The target was an MmcQ/YjbR family DNA-binding protein from Acidobacteriota, possibly a single domain of it.

Target sequence: MMNAEHFRRIALQMEGAIEGAHMGHPDFRVNGRIFATLHPDLQRGMVKLTPEQQQRFTRENPEMFVPESGAWGRQGCTRVRLDLVGEDALGETITLAWQNTTRKNVVGQAKPKRKTRSIPPSPKR

The starting binder, a 65-residue minibinder: MTEREREVLRAAREFDAEERRLALEVARELTEEQFRQLLRDLEQIVGSSPEEYLRAHRERARRSR

Co-folded model of the target and the binder:
């Protein structure tokens, strides 16, 4: 069983991590970008996973990992039930969120190719 | 459409129709300082959901009046 203090400690162990706040939510940033937050109730956290990572964690442990609602959930923001999550899973998801956020700071991604931001169409083959 | 409305729709380009409608409503109620903070939050993808954050910004603005 984890709590908000465990979440904070793990997040702040990440290299370069700094705690801040916005609209009453504690947040955790690296290079000025948020990778994790705590909900104001301090019973749930949020970690910025990729959509692929989010799908894996929510499928494997749907009681403790749930996509956030709306557009940000669709982009990978994932709610964590702190009272249900174990230390290893919490540590892994916070680490992934930190990695995802530091990696975006450095790496140019494969750009959406031509016609849309979604998966490229297959025009002929 | 005002410049502020254009700015918030640009920041909210991935939002669904209800999220965008709420974003426009909230943007009209904010002071300029509050609106700049809203834009920073939307660009950061700051946490739980766009709806929760938009409603929080609106509530804060209404309390300051």
């Amino acid at each position: 069983m984890m709590n908000a203090e465990h979440f904070r400690r793990i997040a702040l162990q990440m290299e370069g991590a700094i705690e801040g706040a916005h609209m009453g939510h504690p947040d955790f940033r690296v290079n000025g970008r948020i990778f994790a937050t705590l909900h104001p109730d301090l019973q749930r956290g949020m970690v910025k996973l990729t959509p692929e990572q989010q799908q894996r964690f929510t499928r494997e442990n749907p009681e403790m990992f749930v996509p956030e609602s709306g557009a940000w959930g669709r982009q990978g923001c994932t709610r964590v039930r702190l009272d249900l999550v174990g230390e290893d899973a919490l540590g892994e998801t916070i680490t992934l969120a930190w990695q995802n956020t530091t990696r975006k700071n450095v790496v140019g991604q494969a750009k959406p190719k031509r016609k849309t931001r979604s998966i490229p169409p297959s025009p002929k083959r | 459409m005002t410049e502020r409305e254009r700015e918030v729709l640009r920041a909210a380009r991935e939002f669904d129709a209800e999220e965008r409608r709420l974003a426009l409503e909230v943007a009209r109620e904010l002071t300029e300082e509050q609106f700049r903070q809203l834009l920073r939050d939307l660009e950061q993808i700051v946490g739980s959901s766009p709806e929760e954050y938009l409603r929080a910004h609106r509530e804060r603005a209404r309390r300051s009046r």

The site on the target spanned strand residues such as His22, His25, Ile34 and Lys48, loop residues including Met23 and Glu68 to Gly70, and a helical stretch carrying Ala71, Trp72, Arg74 and Gln75. All structures and binding outcomes here were predicted computationally, and none was measured in an assay. Each mutant was made from and compared with the template, the best binder so far.

The first mutation was valine 46 to proline, in a binder loop. Val46 had packed against target His22, Ile34 and Trp72, with a backbone hydrogen bond to His22. The variant was predicted to bind the target worse. Proline touched target Ile34, Lys48 and Trp72 but lost His22, and the pose shifted, costing the binder its contacts with Ala71. The ring probably bent the loop away from the fit valine allowed.

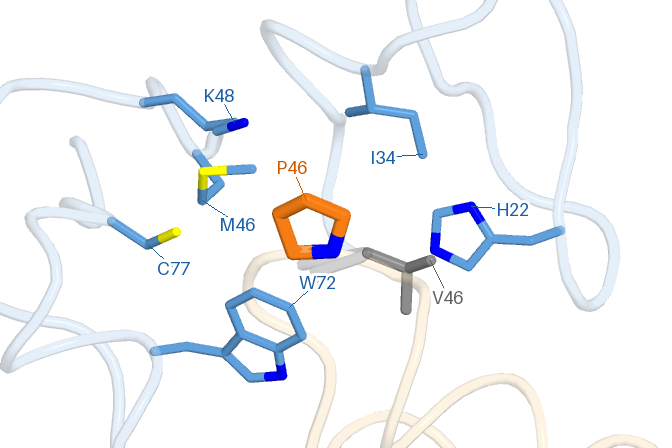
Valine 46 to proline near target His22, Ile34, Lys48 and Trp72, with the old side chain gray, the new one orange and target residues blue. Throughout, dashed lines are the polar contacts of just the one model drawn; some don't hold up in repeat predictions, and the text doesn't count them.

Proline 50 to tyrosine changed a residue in the binder's fourth helix that had rested on target Trp72. The substitution sharply reduced predicted affinity. No reliable pose emerged. Proline's compact ring may have both fitted against the indole and shaped the start of the helix in ways tyrosine could not.

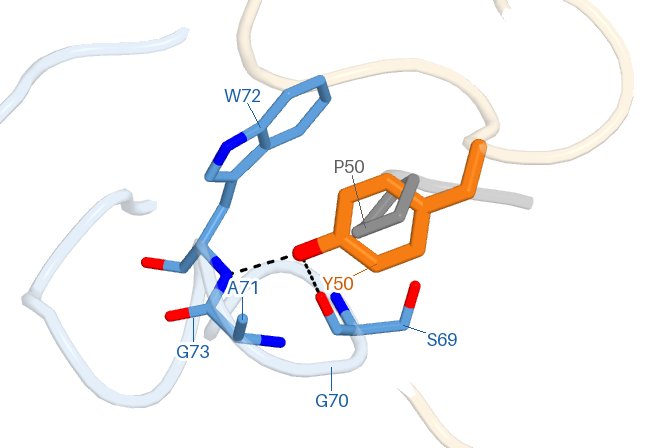
Proline 50 to tyrosine beside target Ser69, Ala71 and Trp72.

Serine 48 to arginine was paired with serine 49 to tyrosine in the binder loop. Ser48 had only grazed target His25, His39, Glu68, Ser69 and Trp72, while Ser49 lay against Ser69. Basically, the pair pushed predicted binding far downward. The mutant could not be placed with confidence. Two bulky side chains may have crowded the loop, though neither could be blamed individually.

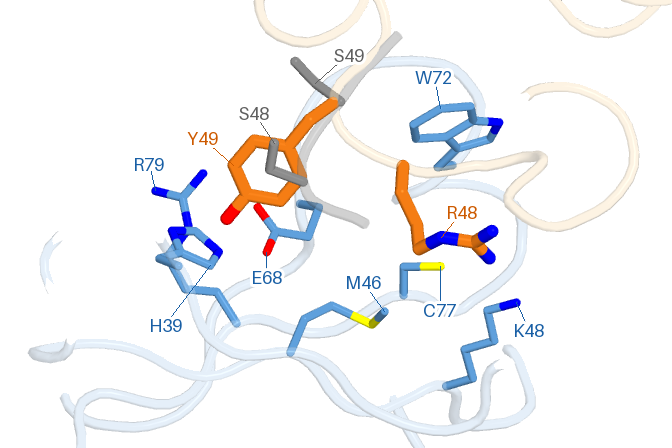
Serine 48 to arginine and serine 49 to tyrosine, laid onto the template's pose near target His39, Glu68 and Trp72.

Valine 46 to glutamate put a charge on the binder residue nestled among target His22, Ile34 and Trp72. With this variant, binding was expected to fall far below the template's. Its pose was uncertain. Burying a carboxylate against largely nonpolar surfaces is costly, which would explain why it fared even worse than proline.

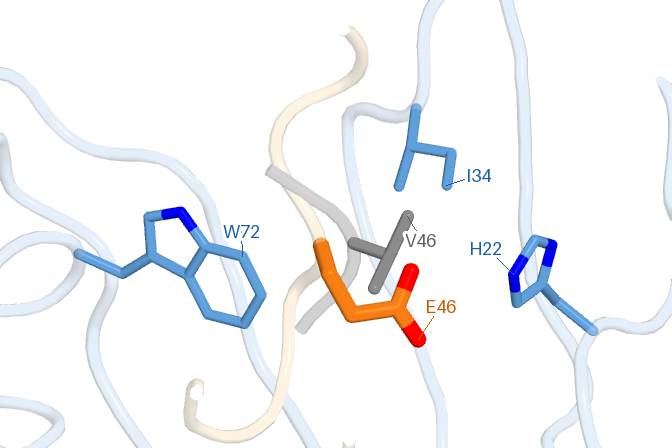
Glutamate in place of valine 46, among target His22, Ile34 and Trp72.

Glutamate 52 to arginine reversed a charge in the binder's fourth helix, at a position with no consistent target contact. The variant was predicted to bind less well. It gave no dependable pose, and the contacts did not explain the loss.

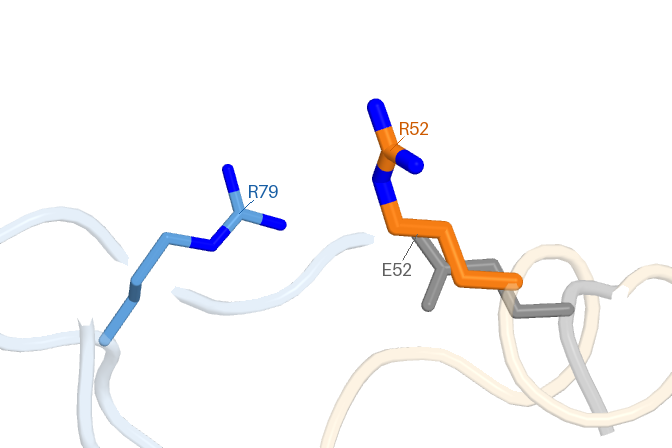
Glutamate 52 to arginine, shown with target Arg79.

Farther along that helix, arginine 60 to lysine altered a residue that had packed on target Met23. The substitution was about neutral for predicted affinity, so the template was kept. Lysine still lay against Met23, suggesting that either long aliphatic stem could cover the methionine.

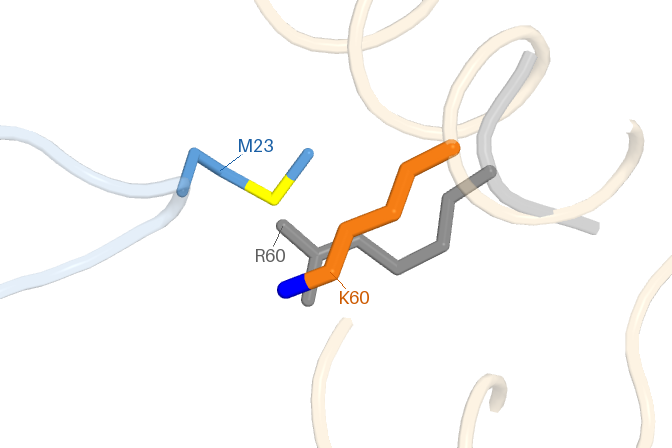
Arginine 60 to lysine next to target Met23.

The next mutant combined phenylalanine 15 to leucine with glutamate 52 to leucine. Phe15, in an earlier binder loop, had packed on target Ala71, whereas Glu52 had no regular partner. Together they drove predicted binding steeply down. No convincing complex was modelled. Losing the aromatic ring was a plausible cause, but the two mutations could not be separated.

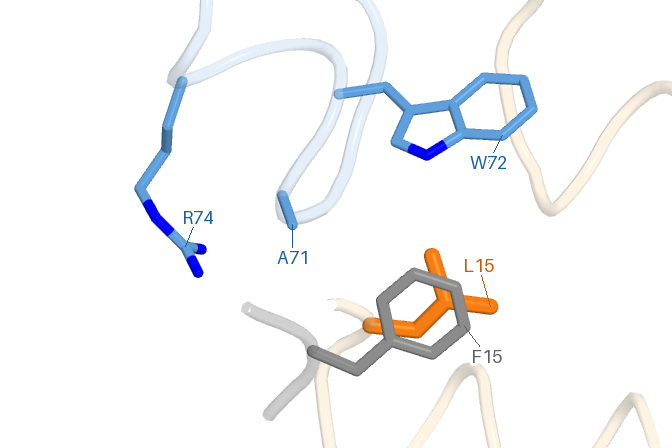
Phenylalanine 15 to leucine near target Ala71, Trp72 and Arg74.

Glutamate 19 to glutamine removed a charge from the binder's second helix. Glu19 had packed on target Gly70, hydrogen-bonded to the Ala71 backbone and formed a salt bridge with Arg74. Binding was expected to decrease greatly relative to the template. The mutant found no settled position. Glutamine has nearly the same shape, so the carboxylate probably mattered, perhaps as a stronger acceptor for the backbone amide at the start of the target helix.

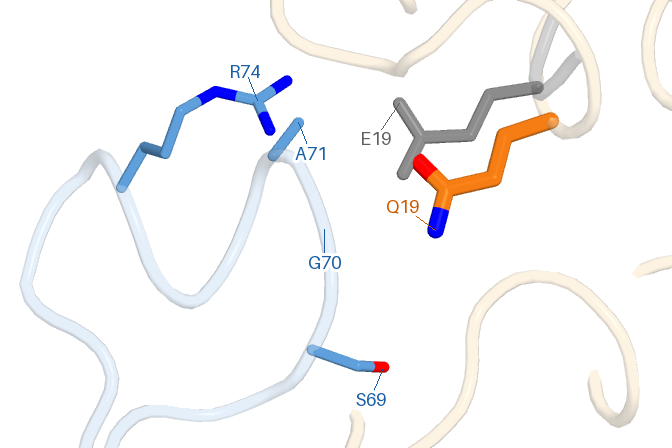
Glutamate 19 to glutamine beside target Gly70, Ala71 and Arg74.

Phenylalanine 15 to valine shrank the binder side chain lying on target Ala71. This variant was predicted to bind much worse. It yielded no trustworthy pose. Hydrophobicity alone seemed insufficient, possibly because valine lacked the ring's reach and flat face.

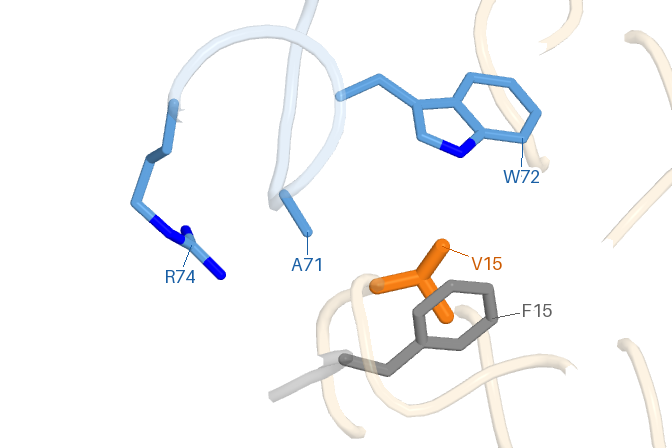
Valine replacing phenylalanine 15, with target Ala71, Trp72 and Arg74.

Leucine 42 to isoleucine moved a branch point in the binder's third helix, where Leu42 had leaned on target Trp72. The substitution left predicted affinity roughly unchanged and was not carried forward. Isoleucine only brushed Trp72, but binder Phe15 now packed on it, perhaps compensating. The salt bridge from binder Glu19 to target Arg74 also vanished, suggesting that it was dispensable.

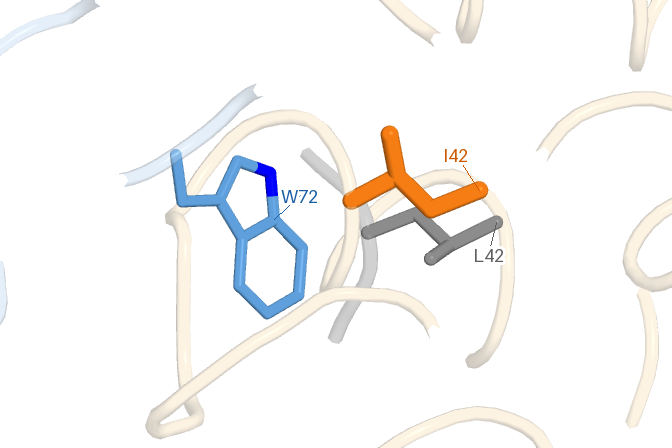
Leucine 42 to isoleucine beside target Trp72.

Glutamate 19 to isoleucine came with glycine 47 to valine. Glu19 had engaged target Gly70, Ala71 and Arg74, and Gly47, in the binder loop, had lightly touched Thr37, Met46, Glu68, Trp72 and Cys77. The combination sent predicted binding far downward. No pose was well supported. Losing the carboxylate might have been enough, as with glutamine, so any crowding by valine remained conjecture.

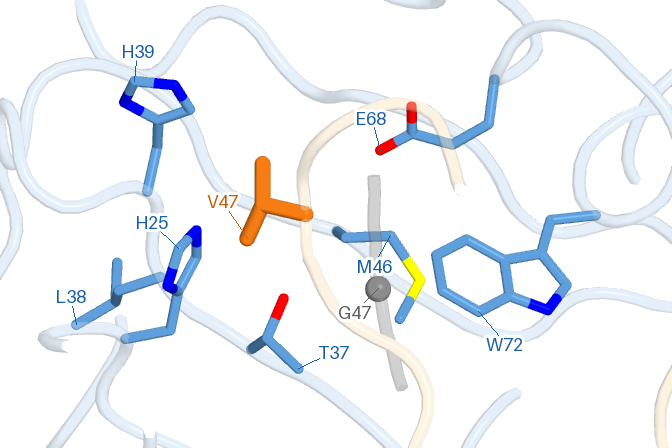
Glycine 47 to valine, surrounded by target Thr37, Met46, Glu68 and Trp72.

Phenylalanine 15 to arginine exchanged the binder's ring on target Ala71 for a flexible cation. Binding was expected to drop well below that of the template. The placement was again unreliable. Repulsion from target Arg74 was possible, but the missing aromatic ring better accounted for all the replacements tried here.

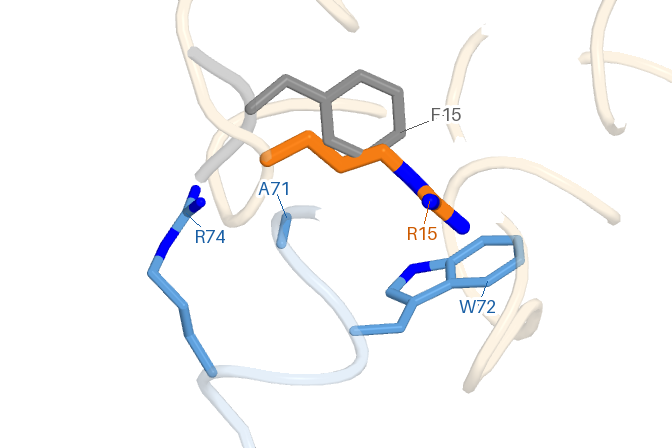
Phenylalanine 15 to arginine, laid onto the template's pose near target Ala71, Trp72 and Arg74.

Proline 50 to alanine trimmed the binder residue that sat on target Trp72. The variant was predicted to bind far more weakly. It had no credible pose. Since both a smaller and a larger side chain fared badly, proline's own shape and backbone restraint were probably what counted.

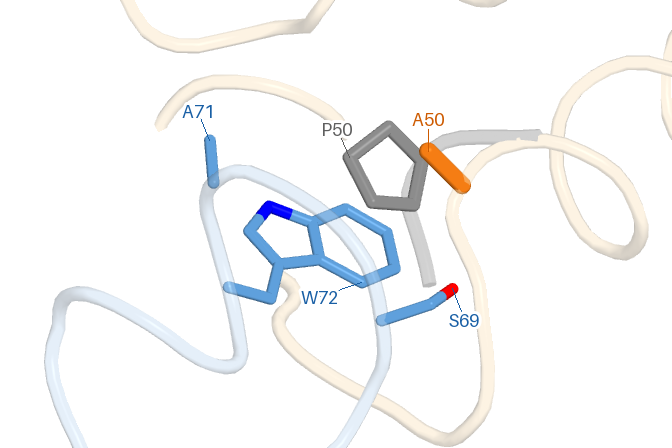
Alanine in place of proline 50, near target Ser69, Ala71 and Trp72.

Isoleucine 45 to proline changed a binder loop residue that had packed on target Lys48 and Trp72 and made a backbone hydrogen bond to Lys48. The substitution enhanced predicted affinity, and this mutant became the template. Proline kept those contacts and added target Cys77. Binder Phe15 gained Trp72, binder Gln44 now bonded to target Lys48 through its side chain instead of its backbone, and the Glu19 salt bridge was lost. The ring likely stiffened the loop in a suitable shape while leaving its carbonyl free to accept a hydrogen bond.

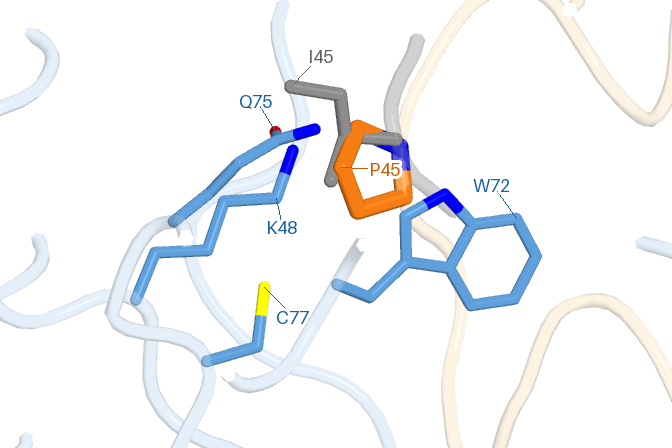
Isoleucine 45 to proline among target Lys48, Trp72, Gln75 and Cys77.

Glutamate 14 to glutamine neutralized a binder loop residue that had hydrogen-bonded to target Gln75 and, through its backbone, to Arg74. Basically, predicted binding went nowhere, and the template stood. Glutamine preserved both bonds, which apparently needed no charge, and a new bond from binder Asp41 to target His22 brought no clear gain.

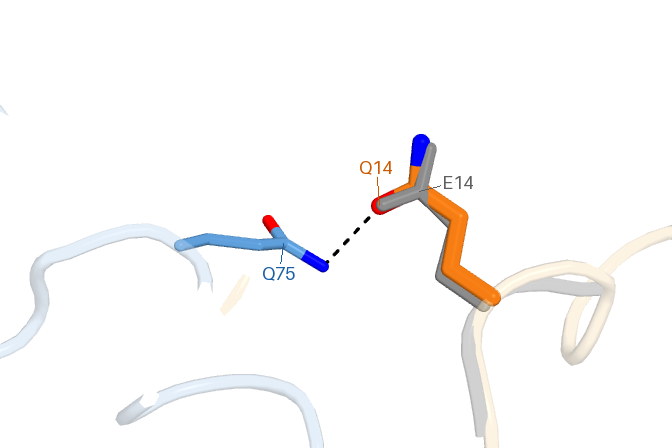
Glutamate 14 to glutamine next to target Gln75.

Glutamine 44 to isoleucine replaced a binder loop residue that had packed on target Ile34 and hydrogen-bonded to its backbone and to Lys48. Binding was expected to decrease steeply from the template's level. No clear pose was obtained. Isoleucine could offer nonpolar packing but no side-chain hydrogen bonds, which probably anchored the loop to the target's strands.

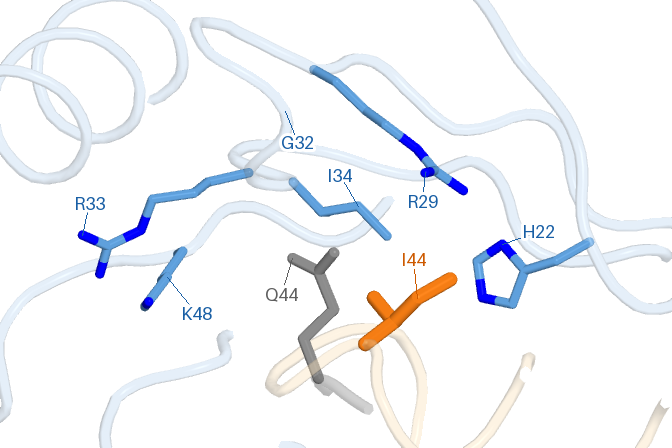
Glutamine 44 to isoleucine near target Arg33, Ile34 and Lys48.

Serine 48 to glycine was made together with histidine 57 to tyrosine. Binder Ser48 had skimmed target His39, Glu68, Ser69 and Trp72, and His57, in the fourth helix, had packed on Met23. The variant was predicted to bind the target better and became the new template. Gly48 formed a backbone hydrogen bond to target Glu68 and Tyr57 stayed on Met23, though binder Tyr53 lost its packing on His22. Glycine may have let the loop approach more closely, and tyrosine may have covered the methionine better, but their contributions were not isolated.

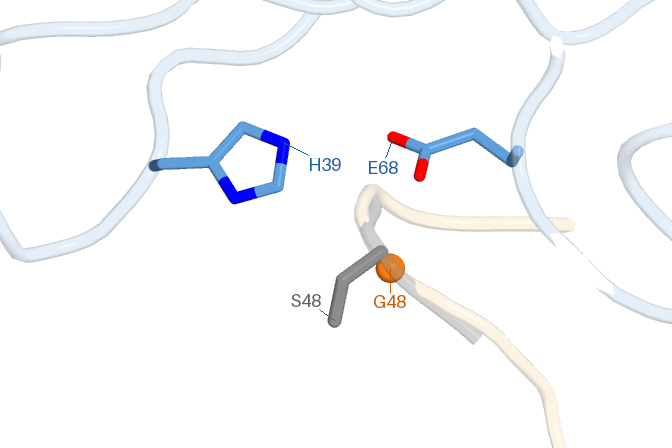
Serine 48 to glycine beside target His39 and Glu68.

Alanine 56 to glutamate lengthened a residue in the binder's fourth helix that had scarcely reached target Met23. The substitution raised predicted affinity and was carried into the template. Glu56 packed on Met23 and hydrogen-bonded to target His25. Its methylenes and carboxylate seemed well matched to a nonpolar patch with a polar neighbor.

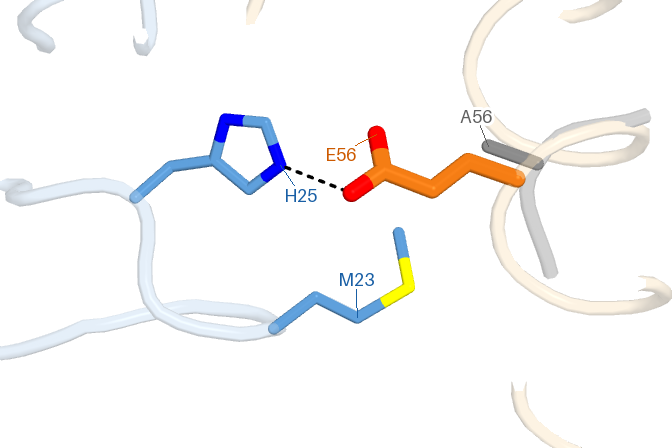
Alanine 56 to glutamate with target Met23 and His25.

Glutamate 43 to glutamine was combined with proline 45 to aspartate. Glu43, in the binder's third helix, had marginal contact with target Arg33, while Pro45 packed on Lys48, Trp72 and Cys77 and made a backbone bond to Lys48. The pair pushed predicted binding downward and was dropped. Gln43 had no steady contact, and Asp45 kept only the backbone bond. The hydrogen bonds from binder Gln44 to target Lys48 and from binder Gly48 to target Glu68 disappeared, despite new contacts with Ser69 and Gly70. Lost nonpolar packing at position 45 was a likely cause, though neither mutation was tested alone.

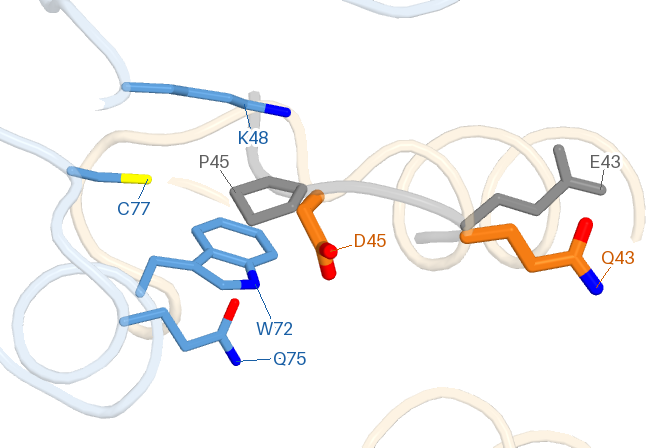
Proline 45 to aspartate, from the mutant also carrying glutamate 43 to glutamine, near target Lys48, Trp72 and Cys77.

The best design overall carried isoleucine 45 to proline, serine 48 to glycine, alanine 56 to glutamate and histidine 57 to tyrosine. It was predicted to bind far better than the starting binder, with a confidently modelled interface.

Its sequence: MTEREREVLRAAREFDAEERRLALEVARELTEEQFRQLLRDLEQPVGGSPEEYLREYRERARRSR

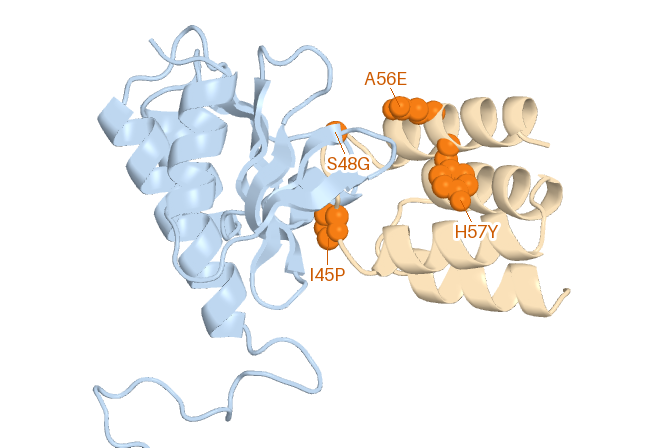
The whole final complex, with the target pale blue, the binder pale orange and the side chains that differ from the start as orange spheres.

Overall, the predictions favored a binder that surrounded target Trp72 with nonpolar side chains, here Phe15, Leu42, Pro45, Val46, Pro50 and Tyr53. They preferred an aromatic ring at binder position 15, valine at 46 and proline at both 45 and 50. The favored polar anchors were Glu19 on the target's Ala71 backbone, Gln44 on its Ile34 backbone and Lys48, and Glu56 on its His25. Target Met23 was best covered by the long or aromatic side chains of binder Tyr53, Glu56, Tyr57 and Arg60, with Tyr57 and the loop's Gly48 supported only as a pair. Glutamine at 14, isoleucine at 42 and lysine at 60 were tolerated. The predictions argued against charge or proline at binder position 46, removing the carboxylate at 19 or the amide at 44, replacing Phe15 or Pro50, and arginine at 52. Less certainly, since these came only in paired mutations, they also disfavored aspartate at 45 and bulky side chains at 47 to 49.